# Designing a minibinder for a DUF4065 protein

The target is a DUF4065 domain-containing protein from Leptotrichiaceae. Its binding site combines helices and loops, with aromatic side chains set among polar and charged ones.

Target sequence: MITALNIANNFLERAFAENISISPMKMQKLIYILYKEYLRRTGRALFSERFEAWQYGPVLPNVYSEFKGYKSGAIKNFALDADNSITKVKMVPGSDFFNVFNEVWHEYAGYSGVELSRFTHQEHGAWERAINDNTFILKDENIREEESYV

Starting 70-residue minibinder: MIVFRSDDRIEVYLGGRLVIAINDYLDSDADMMTYVFKDKNGKIRSGPTPPFEDDEELLRFIRRLLREYR

Modelled complex:
Amino acid sequence: MITALNIANNFLERAFAENISISPMKMQKLIYILYKEYLRRTGRALFSERFEAWQYGPVLPNVYSEFKGYKSGAIKNFALDADNSITKVKMVPGSDFFNVFNEVWHEYAGYSGVELSRFTHQEHGAWERAINDNTFILKDENIREEESYV
Amino acid sequence: MIVFRSDDRIEVYLGGRLVIAINDYLDSDADMMTYVFKDKNGKIRSGPTPPFEDDEELLRFIRRLLREYR
Repeated sequence: MITALNIANNFLERAFAENISISPMKMQKLIYILYKEYLRRTGRALFSERFEAWQYGPVLPNVYSEFKGYKSGAIKNFALDADNSITKVKMVPGSDFFNVFNEVWHEYAGYSGVELSRFTHQEHGAWERAINDNTFILKDENIREEESYV
Repeated sequence: MIVFRSDDRIEVYLGGRLVIAINDYLDSDADMMTYVFKDKNGKIRSGPTPPFEDDEELLRFIRRLLREYR
């Protein structure tokens, strides 16, 4: 089963290869945007982990716990499995994941974490609705309804 | 009012409903938390949580947030 940390490693592999910095906040937003775009295009959820509504937008607690030690700096190391291996999602040319991942990277990798956070605060978006319904958990039905930010 | 506290998060419940979430400040170099909630006018309010040394200070701050929005 795919986890958000597997996807974080796909983003880190690309970022390291291109010398692009990803802070903990930026990682959270890139994963959210990928999840949203994949859900919109395929109707399927990439993973079962749930986003929480924090001040600066959607956050996955396990991803936060993994990278929080980098604070405002760039993440420098892959997330490791229990056996110290690095797990990523397979990038099969032509697959939905391949296409959506590359499009998200192309469009959003140049933004800062703060800029990406602002996108997630859209009026009537999934983040706002999570707070309005007093669950503070973003629901797939609301995430699916968000249009592309750019 | 019920307040649940863990390492990274404080949750404030009124009548069984989660009304304020207080979480670590993402990307902060300082140990700081931030709050988010919807006020009585439907506006989402957020900002830094002042440092507190004990539960009394935290509860005083939470009550201030609740008064401003009721």

The target's loops supply Glu52, Trp54, Gln55, Tyr56, Lys71, Ser72, Asn134 and Phe136, while its helices supply Met25, Tyr64, Lys68 and a patch around Ile131. Every structure and outcome here is a computed prediction, with no binding measurement behind it. Each mutant is made from, and compared with, the best design so far, called the incumbent.

## R9W+N23T+I44T

For predicted binding, is R9W+N23T+I44T an upgrade or a downgrade?

A large downgrade. In the starting binder, Arg9 forms a salt bridge with target Glu52, Asn23 rests against target Trp54, and Ile44 meets the target's Trp127, Glu128 and Ile131. The mutant cannot be placed reliably and is dropped. Lost charge pairing or lost hydrophobic surface could each contribute.

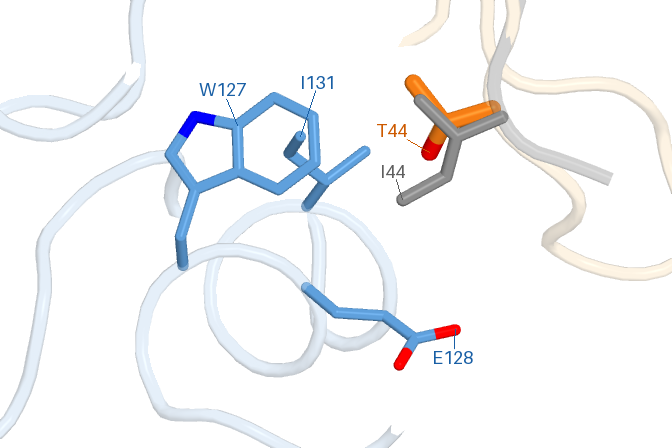
I44T laid onto the earlier pose, with the old side chain gray, the new one orange, and target Trp127, Glu128 and Ile131 blue. In every panel, a dashed line is a polar contact in that particular model; the discussion ignores those that don't recur across predictions.

## D8N+Y25N

What would you expect D8N+Y25N to do to binding strength?

Strengthen it, by the prediction, so this mutant becomes the incumbent. In a binder loop, Asn8 keeps the contact with target Tyr64 and adds a hydrogen bond to target Lys68. Binder Asn25 only grazes target Tyr56, where tyrosine used to pack, and binder Asp27 loses hydrogen bonds to target Ser23 and Met25. The new bond may outweigh these losses, but neither edit is tested alone.

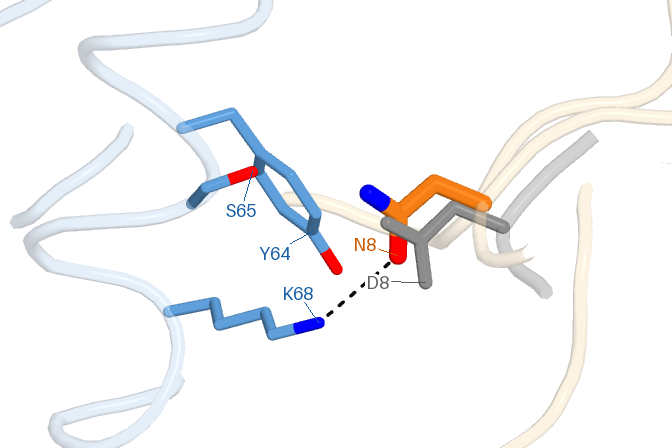
D8N beside target Tyr64, Ser65 and Lys68.

## N8F+R17K+L26I+M33G

Say we build N8F+R17K+L26I+M33G into the binder. Gain, loss or no real change?

A predicted loss, and the incumbent stays. The binder's Phe8 and Ile26 touch more of the target, but hydrogen bonds disappear between binder position 8 and target Lys68, and between binder position 17 and target Asn134. Those to target Gln55 and Asn132 go too. The added packing may be poor compensation.

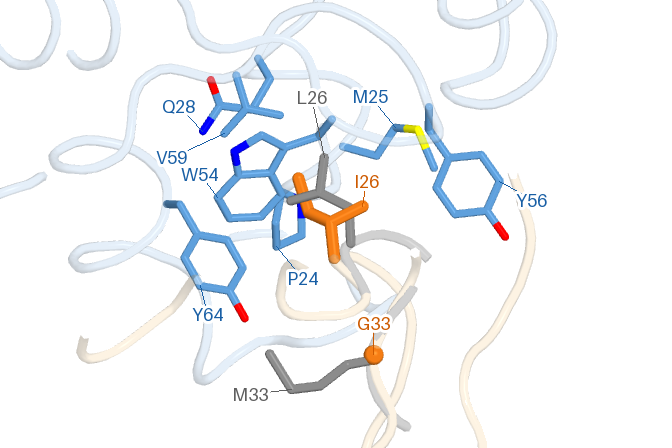
L26I and M33G, with target Pro24, Met25, Gln28 and Tyr64.

## I44Y

Good or bad for binding: I44Y?

Very bad, in the prediction, and the edit is discarded. Ile44, on the binder's fifth strand, sits against target Trp127, Glu128 and Ile131, whereas tyrosine leaves no dependable pose. This single edit suggests that the helical patch suits a compact aliphatic group and cannot accommodate a long, hydroxyl-tipped ring.

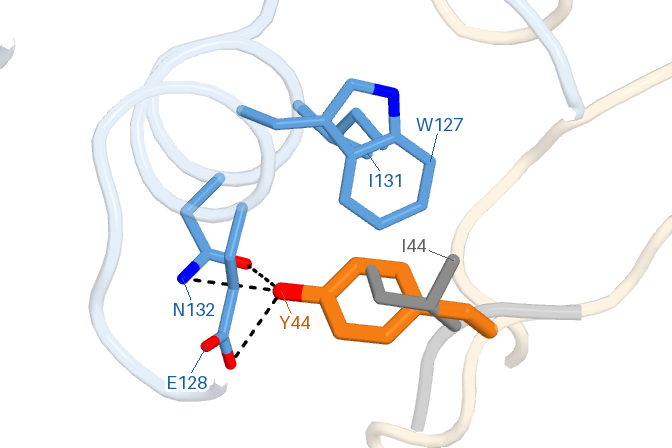
I44Y with target Trp127, Glu128, Ile131 and Asn132.

## R9M+N23S+N25E

Is the R9M+N23S+N25E mutant an upgrade or a downgrade?

A steep computed downgrade, with no trustworthy placement, so the incumbent holds. Methionine cannot reproduce binder Arg9's salt bridge to target Glu52. Serine shortens the binder side chain lying on target Trp54, and glutamate adds charge where the binder skims target Tyr56. Their separate effects are unknown.

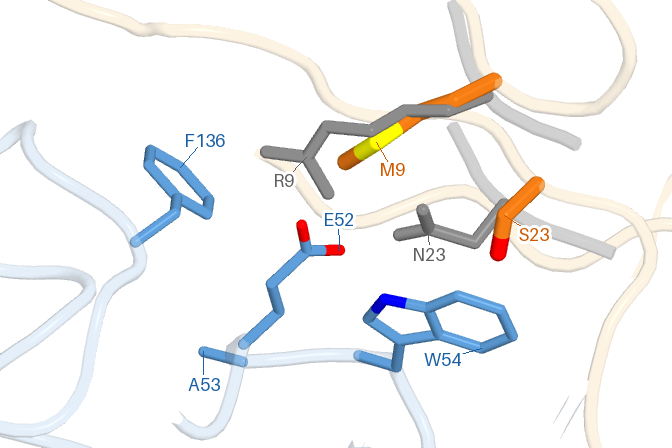
R9M and N23S overlaid on the earlier pose, near target Glu52, Trp54 and Phe136.

## D7P+N8Y+L26I+M33G

How would you expect D7P+N8Y+L26I+M33G to affect binding?

It is predicted to weaken it, and the mutant is set aside. Binder Tyr8 gives up the hydrogen bond to target Lys68 and lies against target Trp54, Pro61 and Tyr64. Binder Ile26 also broadens its contacts. Binder positions 7 and 33 have no stable contact before or after, though glycine at 33 could loosen the fourth strand.

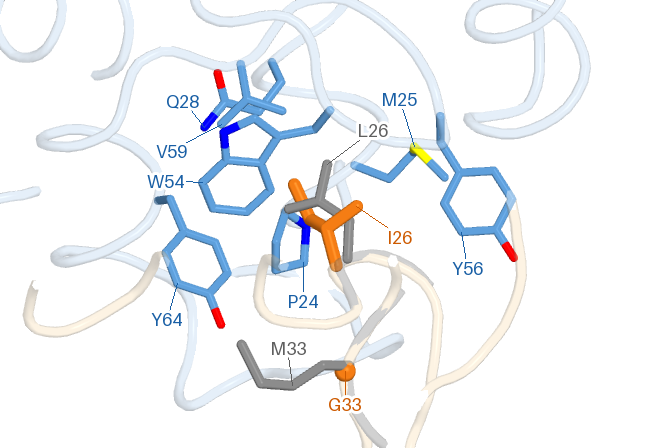
L26I and M33G, with target Met25, Gln28, Tyr56 and Tyr64.

## D24S+T34V+K38Q+S46E

Suppose the binder carries D24S+T34V+K38Q+S46E. Gain, loss or no real change?

A large predicted loss, so none is kept. In the incumbent, Asp24, Thr34 and Lys38 hydrogen-bond to the target's Tyr64, Gln55 and Asn132 backbone respectively, and Ser46 touches target Gln55. Valine lacks threonine's bonding hydroxyl, but with four edits and an uncertain pose, the cause remains open.

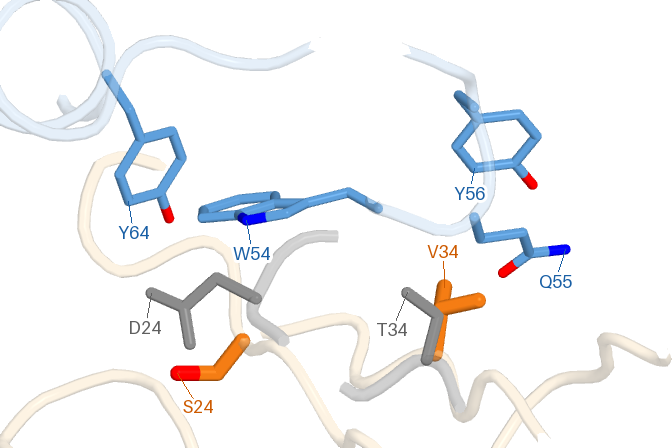
D24S and T34V superimposed on the earlier pose, with target Trp54, Gln55 and Tyr64.

## D24P

Is D24P good or bad for binding?

Good, as modelled, and it enters the incumbent. On the binder's third strand, Pro24 gives up aspartate's hydrogen bond to target Tyr64 but nestles against both that ring and target Trp54. Binder Asn23 gains a hydrogen bond to Trp54, while those to target Lys68 and Asn132 lapse. A rigid, nonpolar ring plausibly suits this aromatic pair better than a carboxylate.

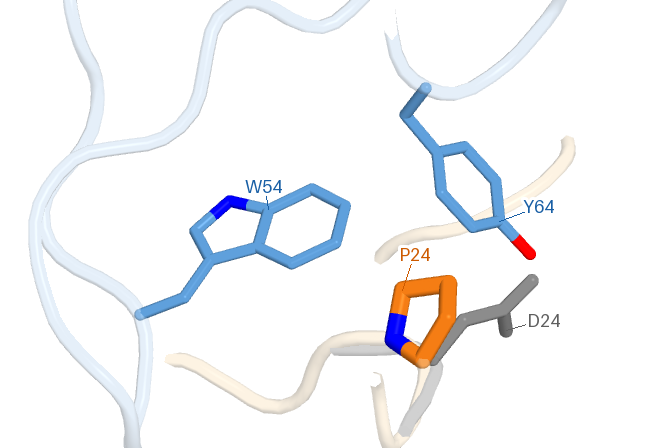
D24P beside target Trp54 and Tyr64.

## R9L+D29Y+V36A

Upgrade or downgrade for binding: R9L+D29Y+V36A?

A major predicted downgrade, leaving the incumbent in place. The edits replace the binder's Arg9, paired with target Glu52; its Asp29, hydrogen-bonded to target Ser72; and its Val36, seated among target Trp54, Gln55, Ile131 and Phe136. No convincing complex emerges, and any of the three could be responsible.

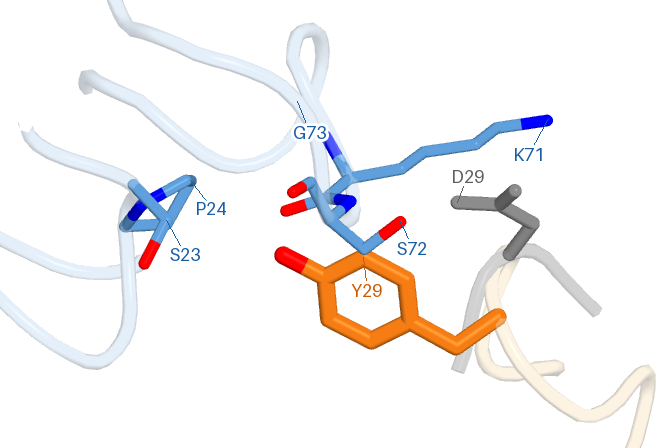
D29Y laid onto the earlier pose, near target Ser23, Lys71 and Ser72.

## R17K

What, if anything, should R17K do to binding strength?

Probably nothing: the prediction is about level, and the incumbent stays. On the binder's third strand, lysine keeps arginine's charge and its packing against target Asn134 but loses the hydrogen bond. That bond therefore seems dispensable.

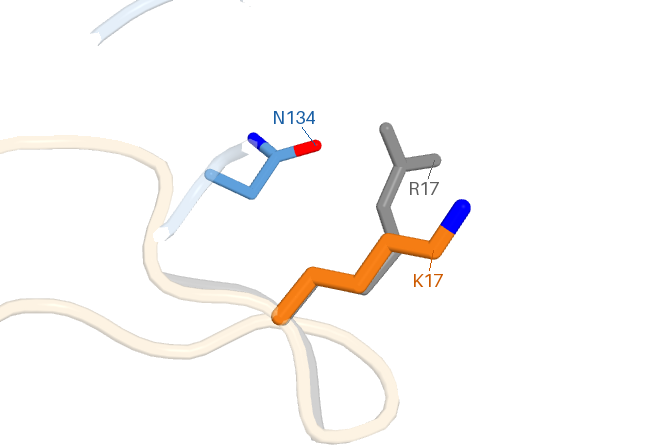
R17K next to target Asn134.

## R17K+L26I+D27N+F37L

Say we introduce R17K+L26I+D27N+F37L. Gain, loss or no real change?

A predicted gain, and all four edits carry forward. In the binder loop, Ile26 keeps target Met25 and Tyr64 while trading Trp54 for Gln28 and Tyr56. Binder Asn27 still meets Met25 and Tyr56, now without a charge beside these largely nonpolar groups. Binder Lys17 again loses its bond to target Asn134, and Leu37, like phenylalanine, only brushes target Ile131.

Elsewhere, binder Asn8 and Ser46 gain hydrogen bonds to target Ser65 and Gln55, and binder Asn23 loses its bond to Trp54. The reshaped loop may help, but L26I also appears in two losing mutants and cannot claim the credit.

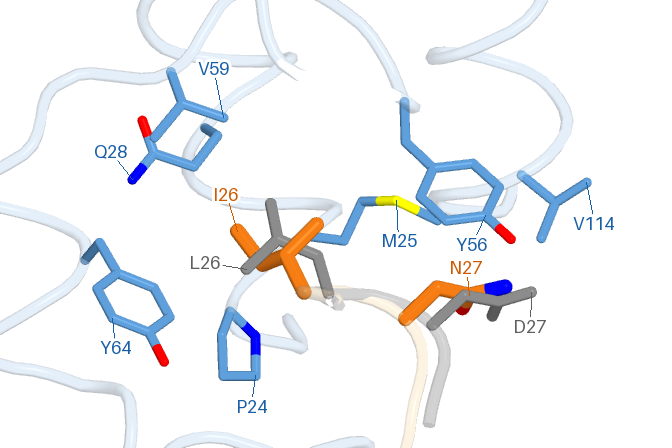
L26I and D27N among target Met25, Gln28, Tyr56 and Tyr64.

## P24W+G47A

Good or bad for binding: P24W+G47A?

Decidedly bad, by computation, and the pair is rejected. Binder Pro24 fits against target Trp54 and Tyr64, while binder Gly47 hardly reaches target Gln55. The mutant has no reliable pose. Tryptophan may crowd the aromatic pair, or alanine may disturb the fifth strand.

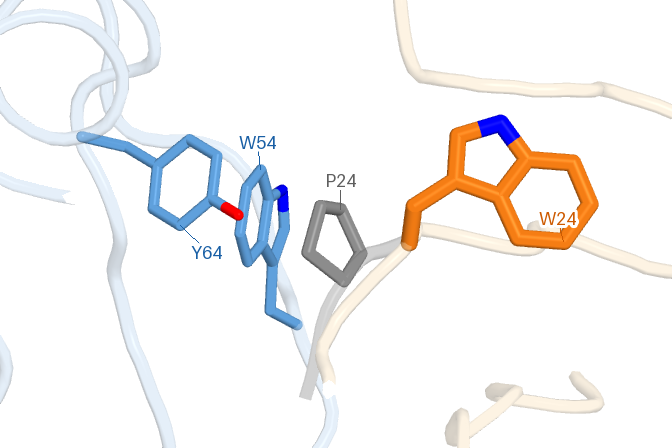
P24W overlaid on the earlier pose, with target Trp54 and Tyr64.

## F4K+D7P+N8D

For binding to the target, is F4K+D7P+N8D an upgrade or a downgrade?

A predicted upgrade, and the new incumbent. Binder Asp8 stays against target Tyr64 and exchanges a hydrogen bond to target Ser65 for a salt bridge with target Lys68. Binder Ile26 loses touch with target Gln28. Binder positions 4 and 7 make no lasting contact either way. The starting Asp8 lacked this bridge, so its value probably depends on its surroundings, perhaps including a loop stiffened by Pro7.

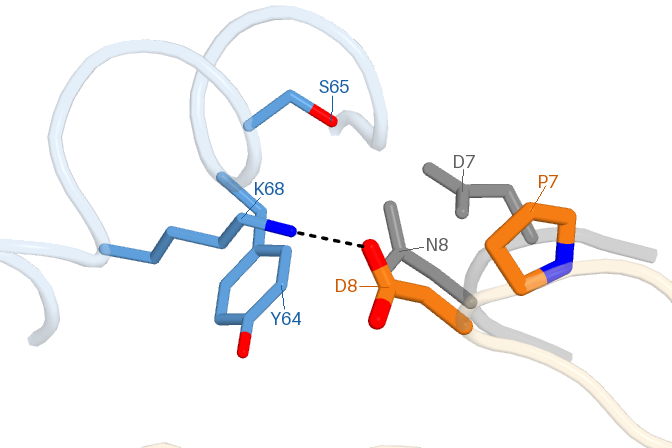
N8D and D7P, with target Tyr64, Ser65 and Lys68.

## D8K+K17L+N25D+S28K

What would you expect of binding after D8K+K17L+N25D+S28K?

It is predicted to be much weaker, so the incumbent stands. Binder Lys8 hydrogen-bonds to target Ser65 but loses target Tyr64 and Lys68, plausibly through like-charge repulsion. The other edited positions keep their modest contacts. The binder's Ile26 and Asn27 also leave target Tyr56, and a new salt bridge from binder Asp29 to target Lys71 does not rescue the mutant.

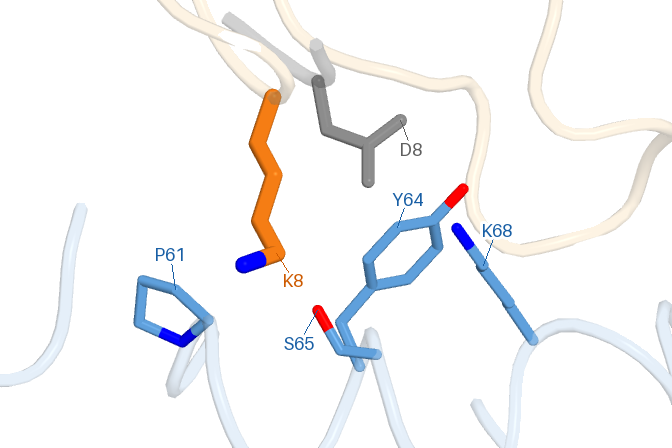
D8K near target Pro61, Tyr64, Ser65 and Lys68.

## N23V+D29I+I44Y

Suppose we make N23V+D29I+I44Y. Gain, loss or no real change?

A heavy predicted loss, with no credible pose, and nothing is retained. I44Y, at the target's Ile131 patch, has already failed alone and may be sufficient. Isoleucine also lacks the carboxylate that binder Asp29 offers target Ser72, and valine replaces the binder amide beside target Trp54.

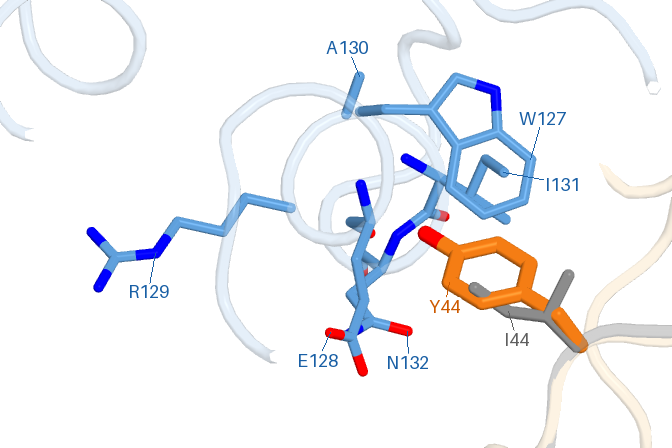
I44Y placed on the earlier pose, with target Trp127, Glu128 and Ile131.

## R9E+I26L+V36A

Is R9E+I26L+V36A good or bad for binding?

Very bad, as predicted; the complex is unresolved and the incumbent remains. Binder Glu9 would face target Glu52 with the same charge, and binder Ala36 would fill less of the space by target Trp54 and Phe136. Leucine at binder position 26, beside target Met25 and Tyr64, serves in earlier incumbents and seems a less likely culprit.

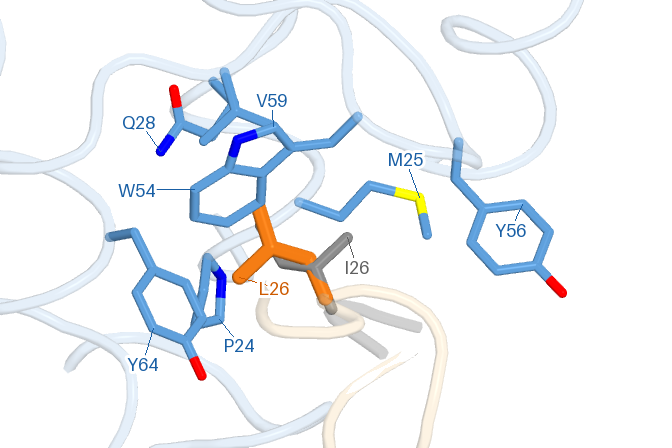
I26L with target Met25, Trp54, Tyr56 and Tyr64.

## R9Y

Does R9Y make for an upgrade or a downgrade?

A large modelled downgrade, so arginine stays. From the binder's second strand, Arg9 both lies against target Glu52 and pairs with its charge, whereas Tyr9 finds no stable partner. This isolated edit suggests the interaction is central, consistent with every earlier mutant that replaces Arg9.

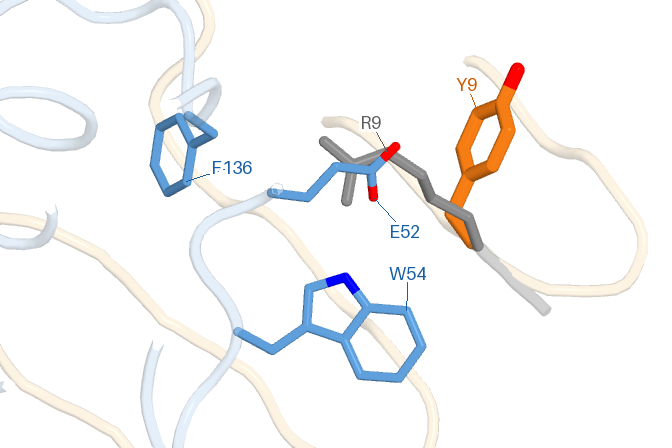
R9Y near target Glu52, Trp54 and Phe136.

## R9K+N23Y

What should R9K+N23Y do to the strength of binding?

Weaken it greatly, according to the prediction, and the mutant is not adopted. Binder Lys9 keeps the salt bridge to target Glu52 without arginine's packing, and binder Tyr23 touches target Ala53 as well as Trp54. Meanwhile, binder Asp8 leaves target Tyr64 and binder Asp31 loses its salt bridge with target Lys71. Tyrosine's bulk may shift the binder, or charge alone may be insufficient at position 9.

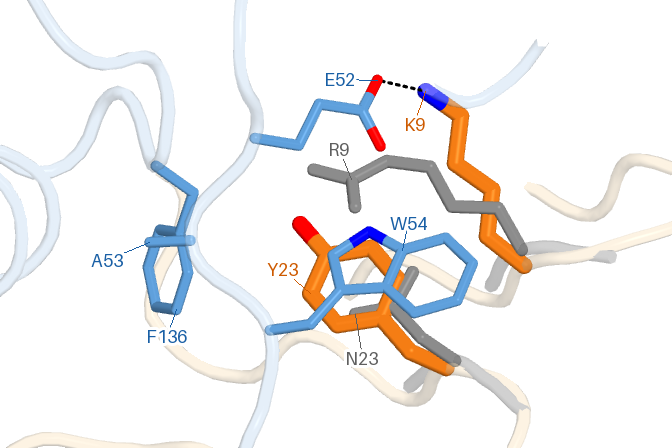
N23Y and R9K beside target Glu52, Ala53, Trp54 and Phe136.

## The resulting design and what the target wants

The best design is the incumbent established by F4K+D7P+N8D. It is predicted to bind far better than the start, with a confidently modelled interface. Its net edits are F4K+D7P+R17K+D24P+Y25N+L26I+D27N+F37L, position 8 having returned to aspartate.

Final sequence: MIVKRSPDRIEVYLGGKLVIAINPNINSDADMMTYVLKDKNGKIRSGPTPPFEDDEELLRFIRRLLREYR

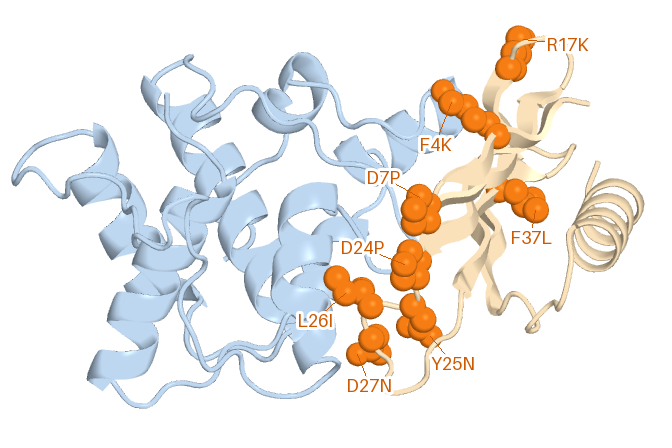
The whole final complex, with the target pale blue, the binder pale orange and side chains that differ from the start as orange spheres.

The predictions favor compact nonpolar side chains against the target's hydrophobic surfaces. These are binder Pro24 against target Trp54 and Tyr64, Ile26 against target Met25, Tyr56 and Tyr64, Val36 by target Trp54 and Phe136, and Ile44 on the target's Ile131 patch.

They also favor matched polar partners, above all binder Arg9 with target Glu52. Binder Asp8 and Asp31 pair with target Lys68 and Lys71, binder Asp29 bonds to target Ser72, and the small hydroxyl side chains of binder Thr34 and Ser46 engage target Gln55. Binder position 17 accepts arginine or lysine.

Single edits support Arg9, Pro24 and Ile44 directly, while the other preferences rest on contacts and combined edits. The predictions argue against replacing Arg9 or putting tyrosine at binder position 44. More tentatively, they disfavor bulky rings at binder positions 23 and 24, a positive charge at 8, alanine at 36 and losing the aspartate at 29.